The starting design is a nanobody of 118 residues, modelled against a VOC domain-containing protein. It sits on a largely hydrophobic surface made of the target's strands and neighbouring loops.

Target: MELGAFSVSLTVKDINKSKAFYENLGFQSFGGDPEQHWLIMKNGSCVIGLFQGMFEQNILTFNPGWNQEAENMDWFTDVRDLQKQLKEKGIKILSEADEAGEGPESFTIEDPDGNPILIDQHR

Starting nanobody: QVQLVESGGGLVQAGGSLRLSCAASGSTSTIFLYGWYRQAPGKERELVAAILNKLGQTYYADSVKGRFTISRDNAKNTVYLQMNSLKPEDTAVYYCAAIDLSPNKQYWGQGTQVTVSS

The two are predicted to dock like this:
Amino acid sequence: MELGAFSVSLTVKDINKSKAFYENLGFQSFGGDPEQHWLIMKNGSCVIGLFQGMFEQNILTFNPGWNQEAENMDWFTDVRDLQKQLKEKGIKILSEADEAGEGPESFTIEDPDGNPILIDQHR
Amino acid sequence: QVQLVESGGGLVQAGGSLRLSCAASGSTSTIFLYGWYRQAPGKERELVAAILNKLGQTYYADSVKGRFTISRDNAKNTVYLQMNSLKPEDTAVYYCAAIDLSPNKQYWGQGTQVTVSS
Repeated sequence: MELGAFSVSLTVKDINKSKAFYENLGFQSFGGDPEQHWLIMKNGSCVIGLFQGMFEQNILTFNPGWNQEAENMDWFTDVRDLQKQLKEKGIKILSEADEAGEGPESFTIEDPDGNPILIDQHR
Repeated sequence: QVQLVESGGGLVQAGGSLRLSCAASGSTSTIFLYGWYRQAPGKERELVAAILNKLGQTYYADSVKGRFTISRDNAKNTVYLQMNSLKPEDTAVYYCAAIDLSPNKQYWGQGTQVTVSS
């Protein structure tokens, strides 16, 4: 099972302090605006989002149909098919993708410890 | 492209209530979260409430916890801010915003004035 591109959205208390920290780890700004309290950073294929005061739990995100450069892949498993496969494995879907149609859609799950996971197809 | 239109601002006495609405249109399926920000004269714009588009979790600034409630009506593509127990310090222009991660961009509404008289 391939879930596509991976990133982590981190809740932070001081986005400028966090930006400086991740810059020391070799991350660079890719999108967003720290003056608006959010920032997407990359180090090679590693992608993180920093969000100051917008949610309480860090979020794992997968993007079906994208590689780590957010480029469309020629072949991938549609988000609706991923949802069906996970249901067959007994995984509870918290917010379901609409199984009718094509194109962008998403669903959400939690791991056994309640960590939120977003499966978010943008194509 | 995402367009955001606020409504529901106005003048209200301290202790009163208002509900702000933010109608979202355009390519909204990739929105990560919606937020309500406010800016009082001479102050910086601050986030007061946020709701994750797909995860549904909400977040509130300490200054509004217990008084403000953010919610979303998916069928109308509209985000609400219910403001109760209003105080004069809540006086500001309130802005709806959306963070889209495809592409990495933030959209803003035009703002709606809320004035709380003592």

Residues are numbered sequentially along each chain, not by an antibody scheme. The nanobody's CDR1 lays F32 against the target's F51, F55, I59 and L118. In CDR2, K54 and L55 lie across the strands, while Y59 covers the target's loop from G53 to E56. CDR3 gathers I99, L101, N104 and Q106 around the target's W38.

Every structure and binding effect here is computed, not measured. Each design makes substitutions in the nanobody and is compared with the reference, the best design so far.

If we make K54→W/I99→L, do we lose affinity?

Prediction: Yes, affinity falls sharply. In CDR2, tryptophan gives up lysine's contact with the target's S106, keeps L118 and spreads over I59, T108 and P116. The nanobody's L55 loses its hold on I59 and T108, which suggests the large ring crowds its neighbour. In CDR3, leucine keeps the target's W38 and F51 but misses M54. Either substitution could be responsible.

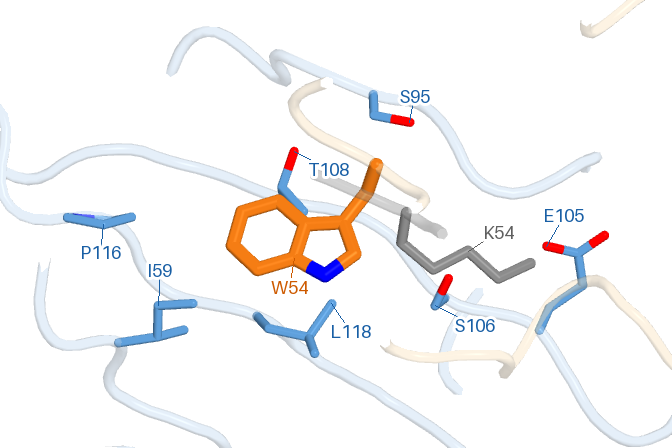
K54→W beside the target's I59, T108, P116 and L118, with the old side chain gray, the new one orange and target residues blue. These views use one predicted model apiece and draw its polar contacts as dashes; the discussion ignores those that don't recur across predictions.

What does D100→N do to complex formation?

Prediction: It leaves complex formation about the same. This CDR3 residue only grazes the target's W38, as aspartate or asparagine, so its charge probably matters little. A new contact between the nanobody's L101 and the target's F51 brings no clear benefit, and D100 stays.

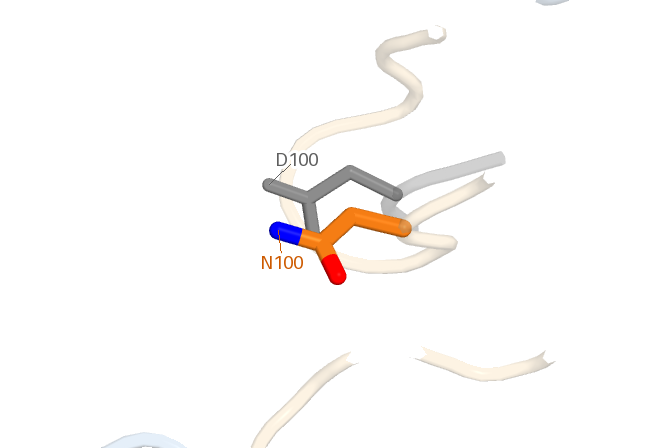
D100→N, with no target residue close enough to be drawn.

Any binding penalty from Q106→V?

Prediction: Yes, a penalty. This CDR3 glutamine rests against the target's Q36 and W38 and hydrogen-bonds to the latter. Valine keeps only the packing against W38. It is probably too short to span the site, and offers nothing in return for the lost bond.

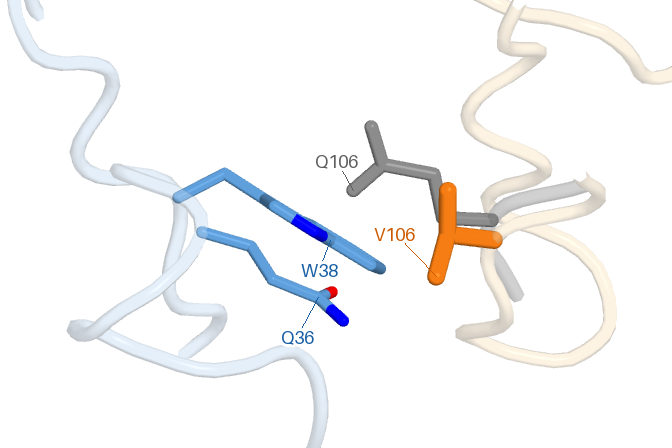
Q106→V beside the target's Q36 and W38.

If we make N104→L/Q106→L, do we lose affinity?

Prediction: No, we gain it. In CDR3, L104 keeps asparagine's contacts with the target's W38 and I40 and trades G31 for F30. L106 gives up the hydrogen bond but, unlike valine, still reaches both Q36 and W38. Nonpolar side chains plausibly suit this aromatic patch better than amides, which are costly to strip of water.

Elsewhere, the nanobody's K54 gains a backbone hydrogen bond to the target's S95, and its L101 leaves W38. Neither leucine can take the credit alone, and both go into the new reference.

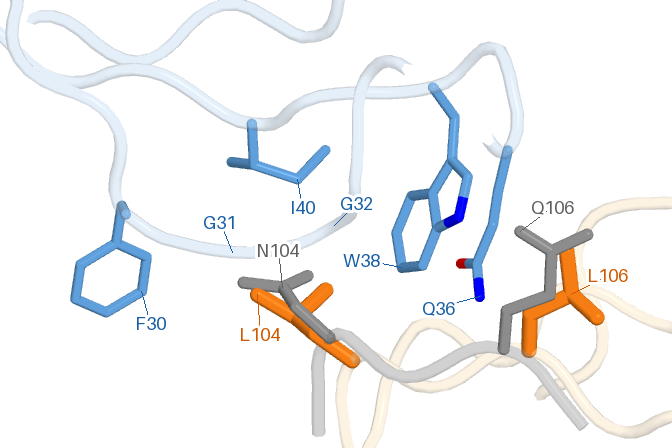
N104→L/Q106→L among the target's F30, G31, Q36, W38 and I40.

How does complex formation respond to L55→E?

Prediction: It is essentially unaffected. This CDR2 leucine touches the target's I59, T108 and P116. Glutamate loses I59 but keeps the other two, perhaps using the nonpolar stem of its side chain. The nanobody's K54 also gains a hydrogen bond to the backbone of the target's S106, which may offset the loss. L55 stays.

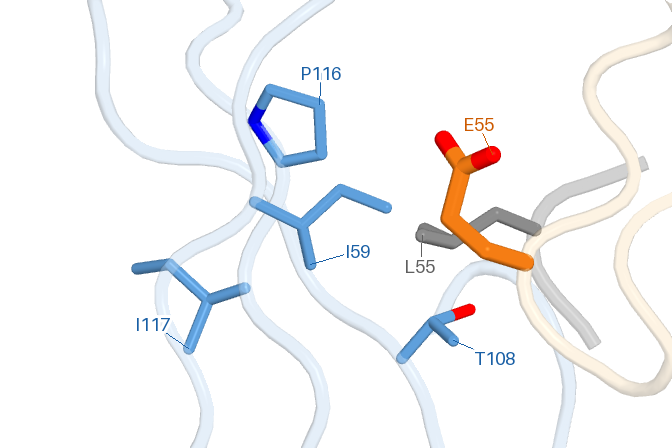
L55→E near the target's I59, T108 and P116.

Is there a binding penalty for L106→Y?

Prediction: Yes, there is. Tyrosine meets the same target residues as leucine, Q36 and W38, so its own contacts don't explain the result. Elsewhere, the nanobody's I99 gains the target's F51, but its Y37 loses a hydrogen bond to the Q36 backbone and its A50 loses M54. The bulkier ring may be shifting the fit.

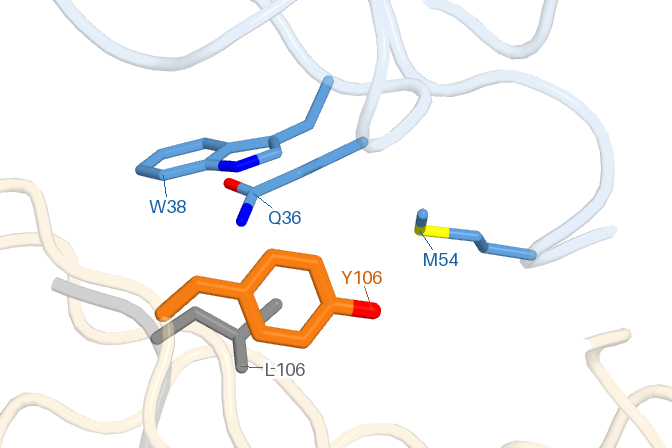
L106→Y with the target's Q36, W38 and M54.

Does L55→F cost us affinity?

Prediction: No, affinity is kept, at about the same level. Phenylalanine retains the target's I59, T108 and P116 and adds I117 and L118. The bond from the nanobody's K54 to the target's S106 backbone appears here too. Covering more surface does not necessarily improve a design, and the reference keeps leucine.

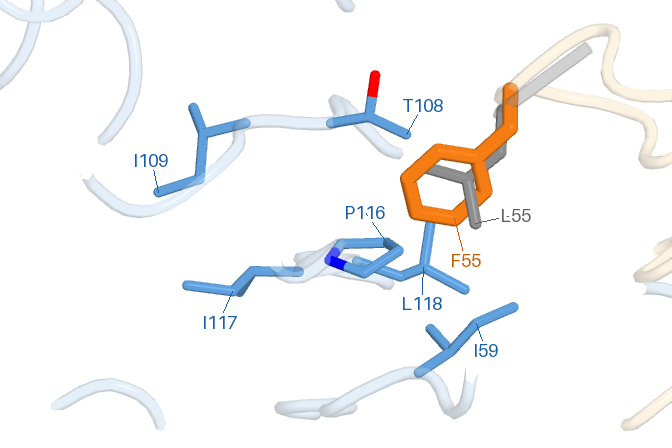
L55→F against the target's I59, T108, P116, I117 and L118.

What is the effect of I99→T/L106→F on complex formation?

Prediction: Complex formation is strongly disfavoured. In the reference, I99 lies against the target's W38 and M54, whereas the smaller, more polar threonine merely brushes F51. Phenylalanine at 106 keeps W38 but loses Q36. Over in CDR2, the nanobody's Y59 loses the target's F55 and E56.

New contacts from the nanobody's K54 and L101 evidently don't compensate. Both substitutions thin the packing near the target's W38, so the blame can't be divided.

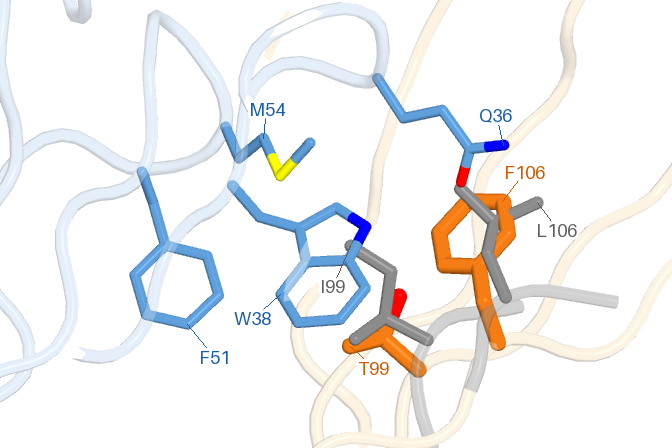
I99→T/L106→F near the target's Q36, W38, F51 and M54.

Any binding penalty from T30→G?

Prediction: None; it's a bonus. This CDR1 threonine leans on the target's H122, which glycine hardly reaches. Meanwhile, the nanobody's L52 gains the target's I59 and its I99 gains F51, although its framework residues Y37 and L47 lose their contacts with Q36 and M54.

Glycine allows backbone angles that threonine resists, so the loop may settle more comfortably, but the contacts alone don't establish that. G30 joins the reference.

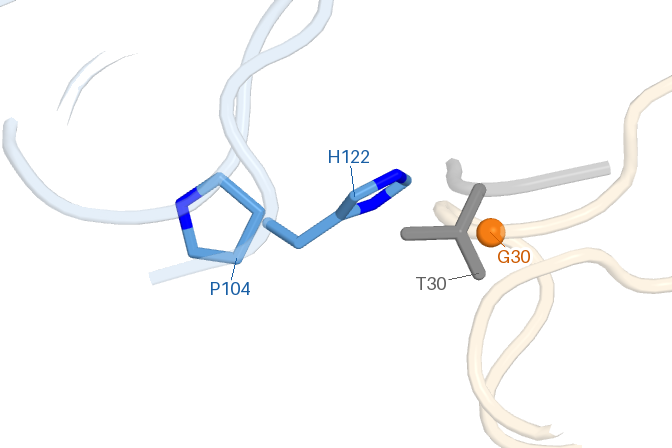
T30→G near the target's P104 and H122.

If we make I99→E, do we lose affinity?

Prediction: Yes, a great deal. Isoleucine now nestles among the target's W38, F51 and M54. Glutamate still reaches W38 and M54 but loses F51. The larger problem is probably its charge, since burying a carboxylate among nonpolar side chains is expensive.

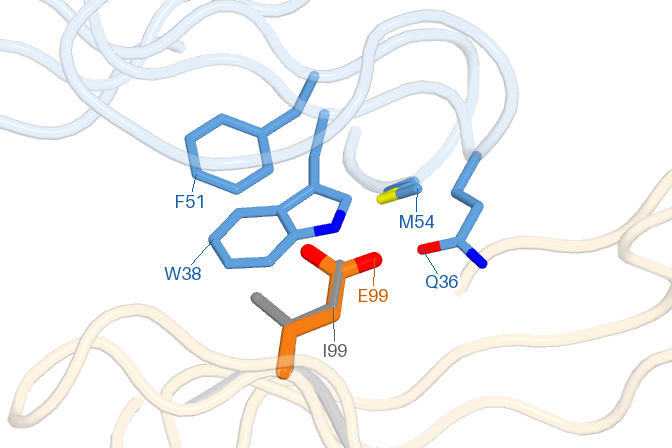
I99→E among the target's W38, F51 and M54.

How does I99→P affect complex formation?

Prediction: Complex formation is strongly disfavoured. The complex cannot be modelled reliably, so no new contacts can be described. Proline restricts the backbone and removes an amide hydrogen, which could distort the base of CDR3 as well as sacrificing isoleucine's fit against the target's W38, F51 and M54.

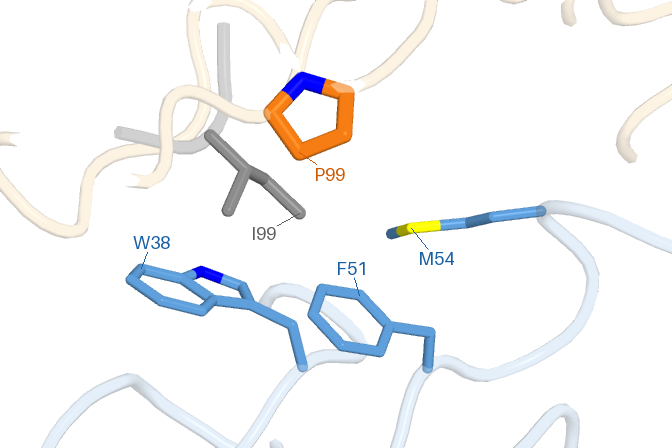
I99→P with the target's W38, F51 and M54.

Does I99→V carry a binding penalty?

Prediction: Yes, though a smaller one than with glutamate or proline. Valine is just one carbon smaller than isoleucine, yet it holds only the target's W38, losing F51 and M54. The nanobody's L52 also loses the target's I59, and added framework contacts don't make up the difference. Hydrophobic character alone seems insufficient here, with reach mattering too.

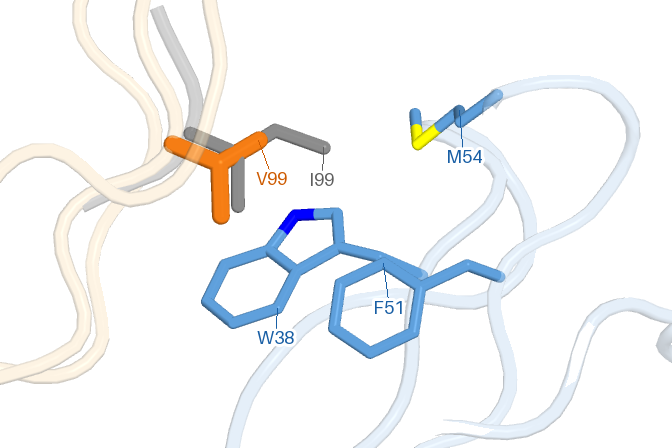
I99→V beside the target's W38, F51 and M54.

If we make L55→V, do we lose affinity?

Prediction: Yes, affinity falls. Valine keeps the target's I59 and picks up L118, but lets go of T108 and P116. Leucine, glutamate and phenylalanine all reach that pair and fare alike, which suggests that length matters more than polarity at this position.

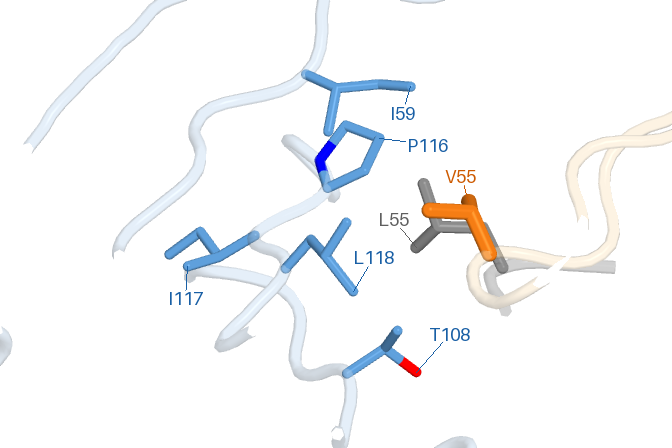
L55→V near the target's I59, T108, P116 and L118.

What does F32→L do to complex formation?

Prediction: Complex formation is disfavoured. In the reference, this CDR1 ring bridges the target's F51, F55 and I59, while leucine touches only F51. A broad aromatic face probably fills this hydrophobic site in a way the smaller side chain cannot, so F32 stays.

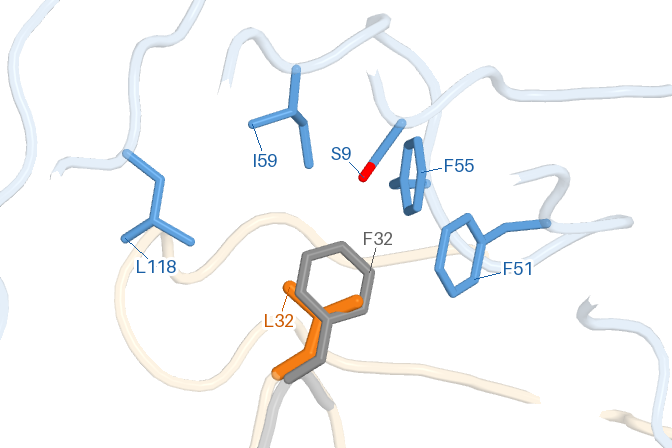
F32→L among the target's F51, F55, I59 and L118.

Any binding penalty from S29→L?

Prediction: None, and no bonus either. This CDR1 serine only skims the target's P104 and D120. Leucine makes firmer contact with P104, and the nanobody's L47 regains the target's M54, but these additions appear too modest to matter. The reference is unchanged.

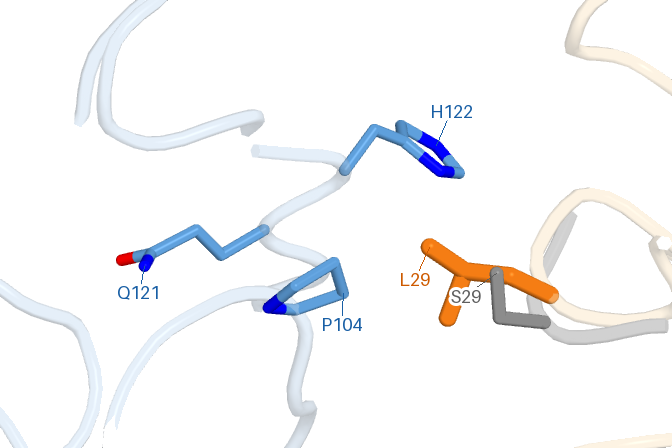
S29→L near the target's P104, Q121 and H122.

Do we lose affinity with D100→T?

Prediction: No, affinity stays about level. Like aspartate and asparagine, threonine has only a glancing contact with the target's W38. Several contacts elsewhere come and go with no net effect, including a switch from the nanobody's I99 to its L33 against the target's F51. Position 100 looks peripheral, and D100 is kept.

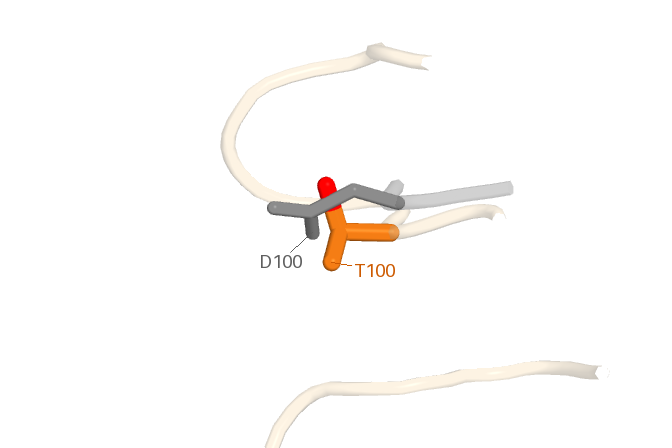
D100→T, with no target residue near enough to show.

How does complex formation fare with S29→E?

Prediction: It is largely unaffected. Glutamate settles against the target's P104, much as leucine does. Similar results for a charged and a nonpolar side chain suggest an exposed position, where touching P104 alone earns little. Serine remains in the reference.

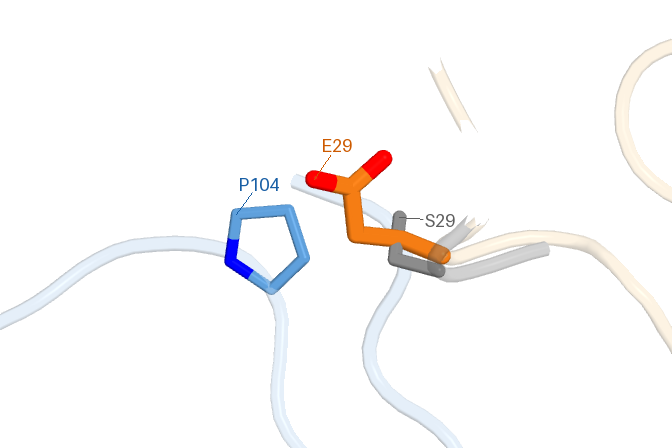
S29→E beside the target's P104.

Is there a binding penalty for S29→F?

Prediction: None; binding improves. Phenylalanine lies against the target's P104 and extends to E105, Q121 and H122, which serine, leucine and glutamate do not engage. Its flat ring plausibly spans a shallow surface that the others cannot cover.

In CDR3, the nanobody's L101 regains the target's W38 and its L104 adds G31, while its S102 loses H122. F29 is carried forward.

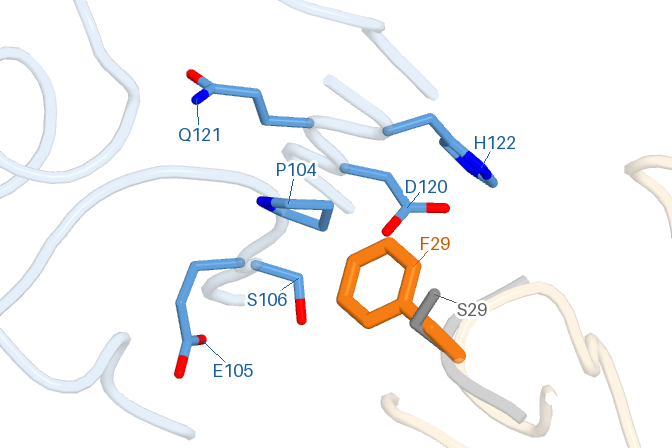
S29→F against the target's P104, E105, Q121 and H122.

That makes the best design overall S29→F/T30→G/N104→L/Q106→L. It is predicted to bind far better than the starting nanobody, and its interface is modelled with confidence.

Final nanobody: QVQLVESGGGLVQAGGSLRLSCAASGSTFGIFLYGWYRQAPGKERELVAAILNKLGQTYYADSVKGRFTISRDNAKNTVYLQMNSLKPEDTAVYYCAAIDLSPLKLYWGQGTQVTVSS

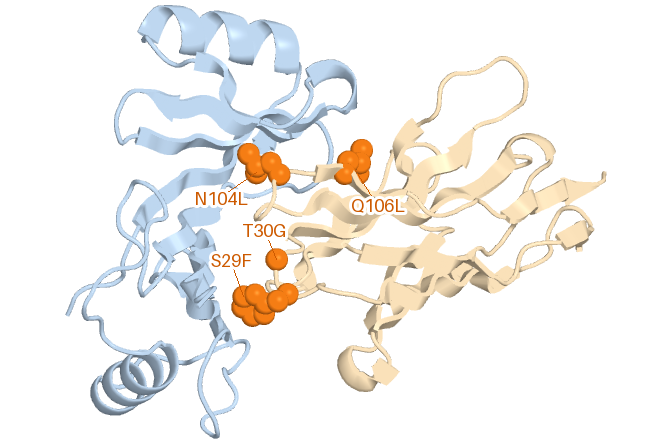
The final complex, with the target pale blue, the nanobody pale orange and the side chains that differ from the start as orange spheres.

For this target, the predictions favour well-fitted nonpolar side chains around its W38, F51 and M54. In the nanobody's CDR3, that means isoleucine at 99 and leucines at 104 and 106, the latter two supported only as a pair. Avoid shortening 99 or placing a charge or proline there, and avoid valine or tyrosine at 106. Position 100 tolerates the small polar replacements tried.

In CDR1, the predictions favour phenylalanine at 32 to bridge the target's F51, F55 and I59, another at 29 to reach from its P104 to H122, and glycine at 30.

In CDR2, they favour a side chain at 55 long enough to meet the target's T108 and P116, which argues against valine. The nanobody's K54 forms a modelled salt bridge with the target's D120 in the final design, and its Y59 covers the target's G53 to E56 loop, though neither was changed on its own. Throughout, the predictions favour a side chain shaped to its site over one that is simply larger or more hydrophobic.